The target was a cytochrome b5-like heme/steroid binding domain protein from Latilactobacillus fuchuensis. Its site comprised the N-terminal stretch, a short helix with the loop that follows, and a strand near the C-terminus.

Target sequence: MNDTIFNQKTLAQFNGQDGQPAYVAVDGIVYDLSAIGPWAGGKHYKGLKAGQDLTDFFANSHHTPKTLKSVPQVGTYQA

Starting nanobody: EVQLVESGGGLVQPGGSLRLSCAASGRTSSISQMAWFRQAPGQEREFVAGILWRYGATLYADSVRGRFTNSRDNSKNTLYLQMNSLRAEDTAVYYCAALSSGGRGEMENPADYNYWGQGTLVTVSS

The two are predicted to dock like this:
Amino acid sequence: MNDTIFNQKTLAQFNGQDGQPAYVAVDGIVYDLSAIGPWAGGKHYKGLKAGQDLTDFFANSHHTPKTLKSVPQVGTYQA
Amino acid sequence: EVQLVESGGGLVQPGGSLRLSCAASGRTSSISQMAWFRQAPGQEREFVAGILWRYGATLYADSVRGRFTNSRDNSKNTLYLQMNSLRAEDTAVYYCAALSSGGRGEMENPADYNYWGQGTLVTVSS
């Protein structure tokens, strides 16, 4: 098992801009949201950006777990 | 077991370009990440660029972003570093590193890599 560890600085580069994928961290796991329409190209969605830890946002949403089950996990996050 | 061999170093004038190659062999299917580091005399190894091997996503040190391009050729198990607009401060031995099999690590931390190449010297001088 291979596991890349992201931190705030390294995760921030994967913001969907300049040809980068759109990655987010939720509960210590980094997900690739590049194929999800609102996140494609790092678009700002309800005040949220790719390249960030979005744990607090997803903690307040009942629809979040289903979306995250459908996308690749690319590593882990340590703040 | 992974073996890494760098090539492509040399002498170049400021503003010039070089392309470094890192050929990986052995159990390359388990590589999770690879990176380029560099070391100038009397300095610690410095992160230059990294890649999530299976996904192709790349990370750059601020000092090289916009000038260097990290890429891979999975059919040849080779990592490339295209270095443009070279400056004297880019002079260093450049090392290729890989993390594989059961390892966890941050892309920019040299202590997290278990395989290293021998290095290739890049000299930028007029």

All structures and effects here were computed, and none rested on a binding measurement. Numbering ran sequentially along each chain, not by an antibody scheme. Each mutant carried swaps in the nanobody and was compared with the parent, the best design up to that point.

The first mutant combined Ser30Gly, Ala57Thr and Gly105Phe. Ser30 had made a backbone hydrogen bond to target Asn2, Ala57 had touched target Phe14 and Pro21, and Gly105, in CDR3, had paired backbone to backbone with target Asp3 and Ile5. When these swaps were modeled, the complex was greatly destabilized. No reliable pose emerged, perhaps because the paired backbones left no room for a ring.

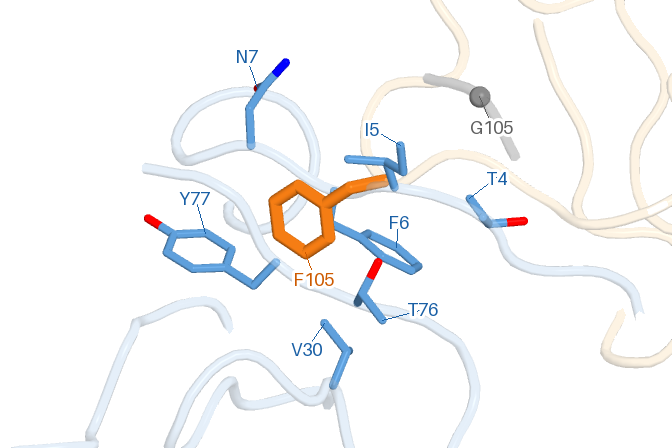
Gly105Phe overlaid on the parent's pose near target Thr4, Ile5 and Phe6, with the old side chain gray, the new one orange and target residues blue. Dashes in these pictures mark polar contacts in a single prediction; only those that persist from model to model count as bonds in the text.

Ser100Ala, Gly103Asn and Gly105Gln altered the same paired glycine and two residues that grazed the target's N-terminus. Once they were made, the predicted interaction was severely undermined. The nanobody could not be placed with confidence, and crowding at 105 was again a suspect.

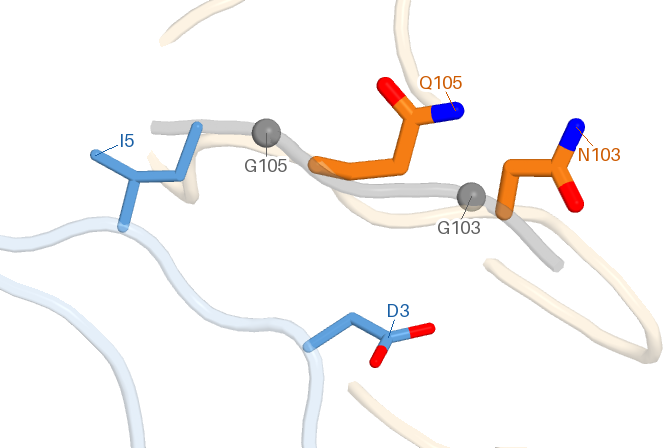
Gly105Gln and Gly103Asn beside target Asp3 and Ile5.

Leu52Ile and Met107Leu changed a CDR2 leucine resting on target Phe6 and a methionine brushing target Thr4 and Ile5. For predicted binding, the pair was beneficial, and this mutant became the parent. Both new side chains met target Thr4, Ile52 kept the Phe6 contact, and framework Arg65 gained a salt bridge to target Asp18. A snugger fit around the threonine probably helped.

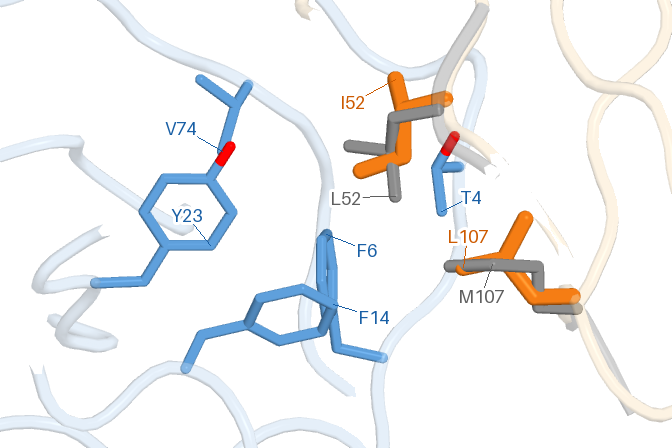
Leu52Ile and Met107Leu near target Thr4 and Phe6.

Ser32Tyr, Tyr55Ala and Thr58Ile came next. Ser32 had no steady contact, Tyr55 lay against target Val74 and hydrogen-bonded to the Gln73 backbone, and the Thr58 backbone bonded to target Gln20. The predicted affinity declined. Tyr32 reached target Asn2 and Asp3 and Ile58 kept the backbone bond, but Ala55 only skimmed target Tyr23. Losing the ring likely outweighed the gains.

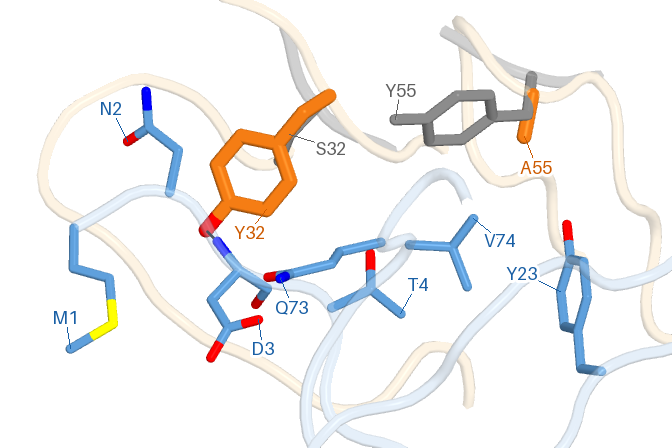
Ser32Tyr and Tyr55Ala with target Asn2, Asp3, Tyr23, Gln73 and Val74.

Leu59Val, Arg104Ser and Gly105Ala shortened a leucine lying across target Thr10, Gln13 and Phe14, removed an arginine hydrogen-bonded to target Thr76, and added a methyl to the paired glycine. The modeled complex was destabilized. Val59 kept its neighbors and Ala105 its pairing, but the Thr76 bond vanished, as did nanobody Gln33's bond to target Thr4. Those losses plausibly explained the drop.

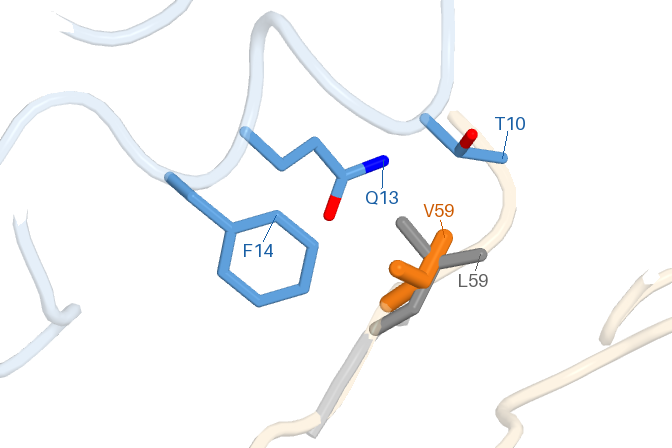
Leu59Val against target Thr10, Gln13 and Phe14.

Leu59Asn, Gly105Leu and Glu106Arg replaced the leucine on the target helix, the paired glycine and a glutamate touching target Ile5. The predicted interaction was badly undermined. No dependable pose remained, which fitted a clash at 105, though the new polarity at 59 or reversed charge could have contributed.

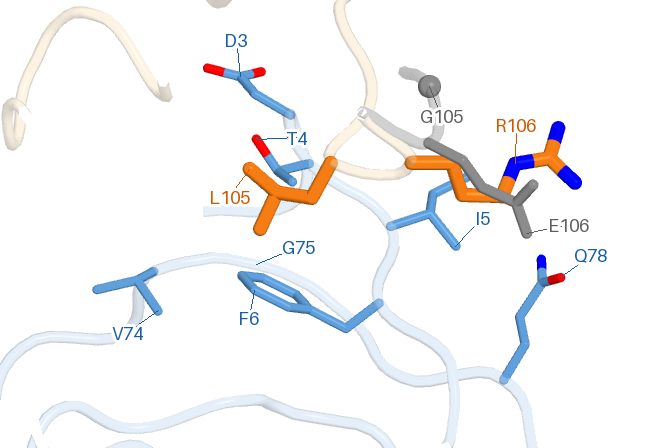
Gly105Leu and Glu106Arg overlaid on the parent's pose near target Asp3, Ile5 and Phe6.

Leu59Ile reshaped the same helix contact, while Leu99Val changed a residue with no lasting target partner. Together they were strongly detrimental to computed binding. Ile59 touched the same residues, but nanobody Arg65 lost target Gln13 and Asp18. Branching near the backbone may have fitted poorly, though the contacts hardly explained so large a drop.

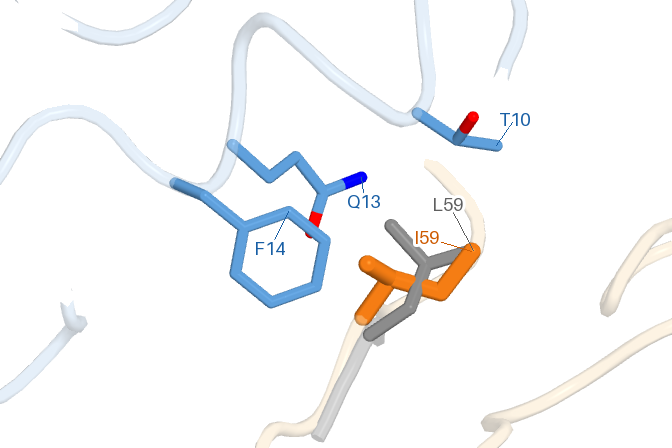
Leu59Ile against target Thr10, Gln13 and Phe14.

Arg104Leu, Gly105Val and Glu106Leu rewrote the segment running along target Asp3 and Ile5. The predicted affinity fell steeply. The pose became uncertain, possibly because valine obstructed the backbone pairing and leucine could not hydrogen-bond to target Thr76.

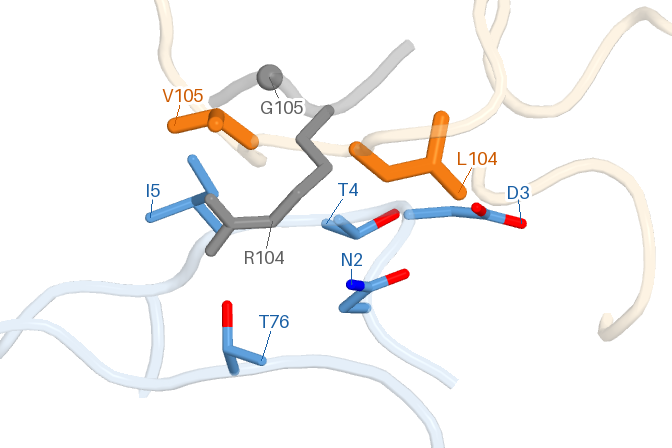
Arg104Leu and Gly105Val overlaid on the parent's pose near target Asp3, Ile5 and Thr76.

Ile52Val, Gly103Lys and Leu107Phe changed both side chains against target Thr4 and a glycine grazing target Asp3. When they were modeled, the complex was destabilized. Phe107 held Thr4 and Lys103 stayed peripheral, but Val52 only brushed target Phe6, Phe14 and Tyr23, and Arg65 lost its salt bridge. Valine seemed too short for this hydrophobic patch.

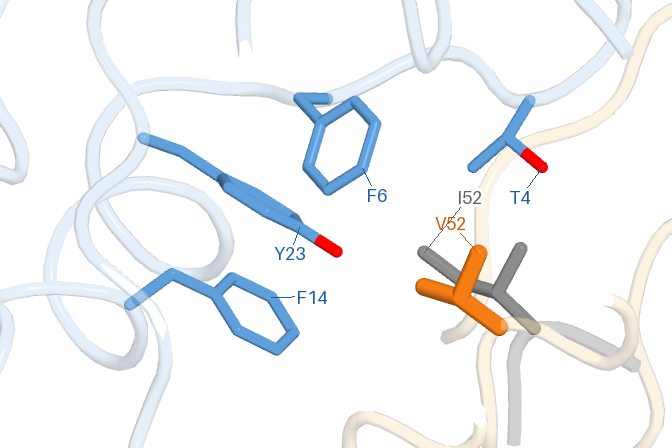
Ile52Val among target Thr4, Phe6, Phe14 and Tyr23.

Thr58Ser, Leu59Ile and Arg104Lys were conservative swaps at residues contacting target Gln20, the helix and Thr76, respectively. The predicted interaction was undermined. Ser58 and Ile59 kept their partners, but Lys104 made no bond to Thr76, and the Arg65 salt bridge disappeared. Positive charge alone apparently could not stand in for arginine, though Ile59 was also suspect.

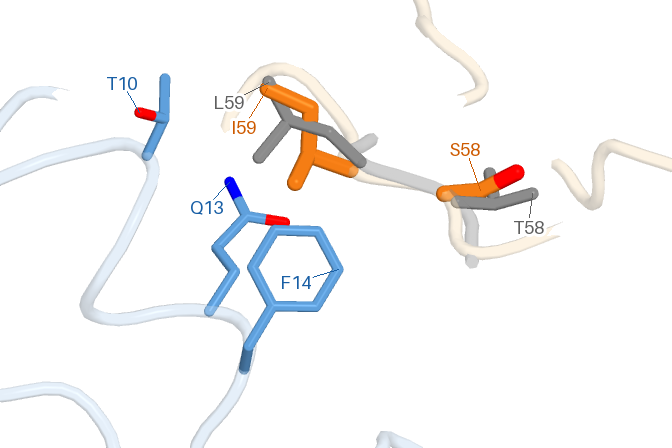
Leu59Ile and Thr58Ser near target Thr10, Gln13 and Phe14.

Tyr55Phe, Thr58Ser and Glu106Phe altered residues contacting target Gln73 and Val74, Gln20, and Ile5, respectively. The set was beneficial for predicted binding and gave the new parent. Phe55 traded its hydrogen bond for contact with target Pro72, Ser58 kept its backbone bond, and Phe106 spread over target Ile5, Phe6 and Asn7. Added nonpolar contact probably outweighed the loss of the Arg65 salt bridge.

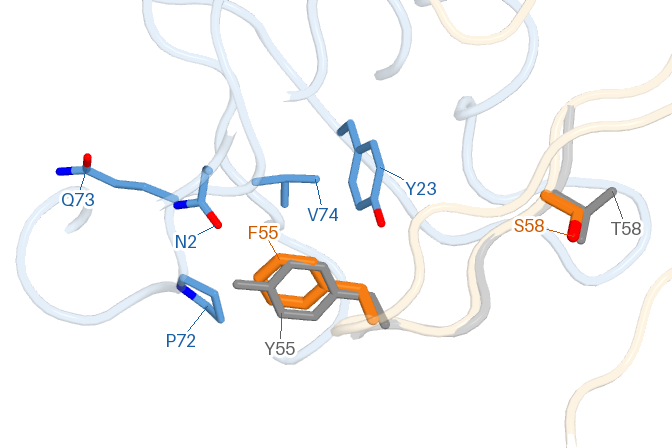
Tyr55Phe and Thr58Ser, with target Tyr23, Pro72, Gln73 and Val74.

Ser32Tyr, Leu59Met and Gly105Pro changed a serine now touching target Asp3, the helix contact and the paired glycine. The computed affinity declined sharply. No credible pose was found. Proline lacks a backbone amide hydrogen and likely disrupted the pairing.

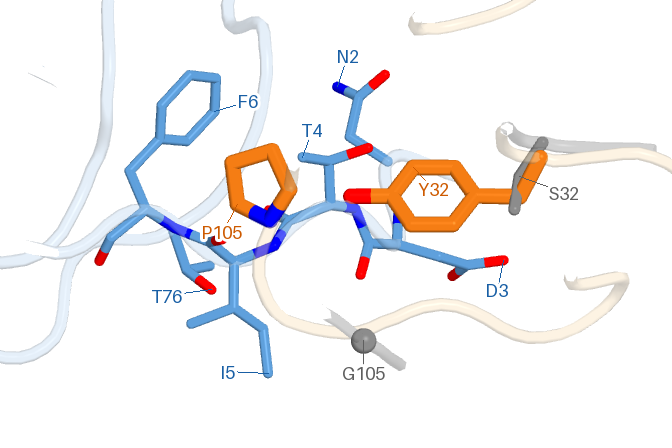
Gly105Pro and Ser32Tyr overlaid on the parent's pose near target Asp3, Thr4 and Ile5.

Gly103Asp and Phe106Gly added a charge beside target Asp3 and removed the ring covering target Ile5 to Asn7. The modeled complex was essentially unaffected, and the parent was retained. Asp103 and Gly106 made only glancing contact, while nanobody Ser101 gained a hydrogen bond to target Asp3 and Glu108 met target Thr10. Either these compensated or the ring had mattered little.

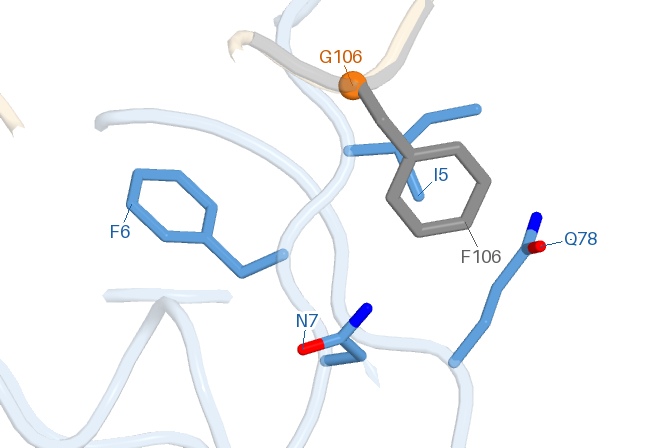
Phe106Gly beside target Ile5, Phe6, Asn7 and Gln78.

Ile52Val, Arg54Val and Arg104Ser shortened side chains that had touched target Thr4 and Phe6, skimmed Asn2 and Gln73, and bonded to Thr76, respectively. The predicted interaction was greatly undermined. Val52 lost Phe6, Val54 had no steady partner, and Ser104 kept only target Ile5. The losses probably added up.

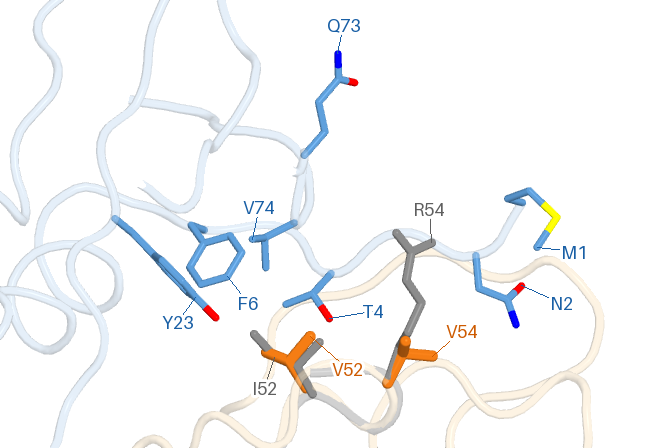
Ile52Val and Arg54Val with target Asn2, Thr4, Phe6 and Gln73.

Ser32Asn, Gly105Trp and Glu108Gln changed the serine at target Asp3, the paired glycine and a glutamate hydrogen-bonded to target Asn7. They were highly detrimental to predicted binding. The pose was unresolved, most likely because tryptophan could not fit between the chains.

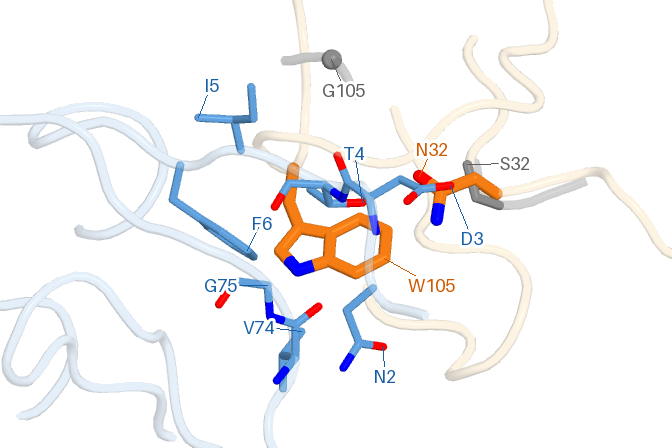
Gly105Trp and Ser32Asn overlaid on the parent's pose near target Asp3, Ile5 and Phe6.

Trp53Val, Leu59Tyr and Gly103Arg replaced a tryptophan with no stable target contact, the leucine on the helix and the glycine grazing target Asp3. The predicted affinity improved, and the mutant became the parent. Tyr59 covered target Thr10, Gln13 and Phe14, Val53 and Arg103 added no firm contact, and the Arg65 salt bridge returned. A broad ring may have suited the helix, though no mutant isolated it.

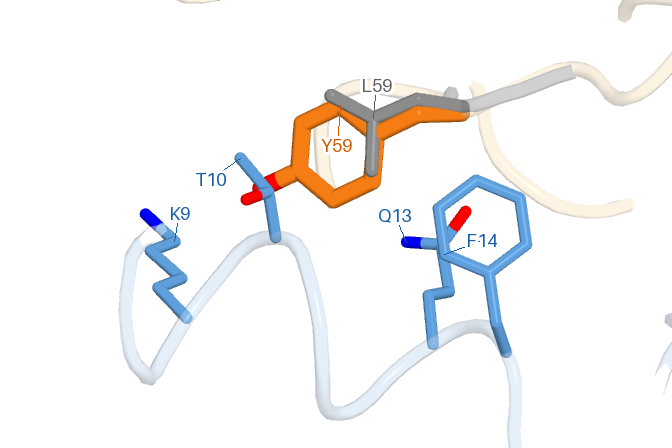
Leu59Tyr against target Lys9, Thr10, Gln13 and Phe14.

Ser58Lys, Gly105Ala and Phe106Met changed the residue bonded to target Gln20, the paired glycine and the ring now touching target Ile5 and Gln78. The modeled complex was greatly destabilized. The backbone bonds survived, but Met106 lost Gln78, and nanobody Phe55 and Ala57 lost target Pro72 and Pro21. Even a methyl at 105 may have shifted the fit.

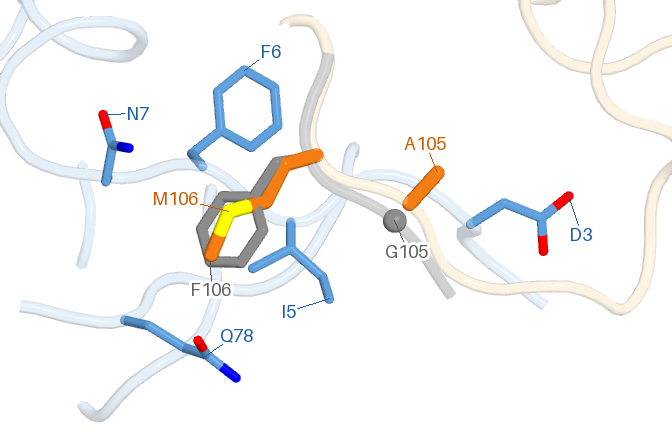
Phe106Met and Gly105Ala with target Asp3, Ile5 and Gln78.

The best design carried Leu52Ile, Trp53Val, Tyr55Phe, Thr58Ser, Leu59Tyr, Gly103Arg, Glu106Phe and Met107Leu. It was predicted to bind far better than the starting nanobody, with a confidently modeled interface.

Final sequence: EVQLVESGGGLVQPGGSLRLSCAASGRTSSISQMAWFRQAPGQEREFVAGIIVRFGASYYADSVRGRFTNSRDNSKNTLYLQMNSLRAEDTAVYYCAALSSGRRGFLENPADYNYWGQGTLVTVSS

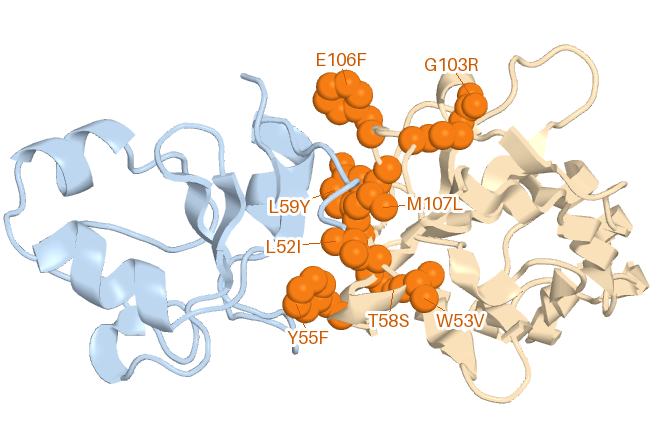
The final complex, with the target pale blue, the nanobody pale orange and side chains differing from the start as orange spheres.

The predictions favored a CDR3 backbone paired with target Asp3 and Ile5 through Gly105, beside an Arg104 able to hydrogen-bond to target Thr76. They favored Ile52 and Leu107 around target Thr4, with Ile52 also reaching Phe6, and aromatic rings at 55, against target Pro72 and Val74, and at 59, against the helix. Positions 103 and 106 looked more permissive. Since swaps always came in groups, each preference remained an inference. The predictions argued against shortening 52, 55 or 104, against valine or isoleucine at 59, and above all against any side chain at 105.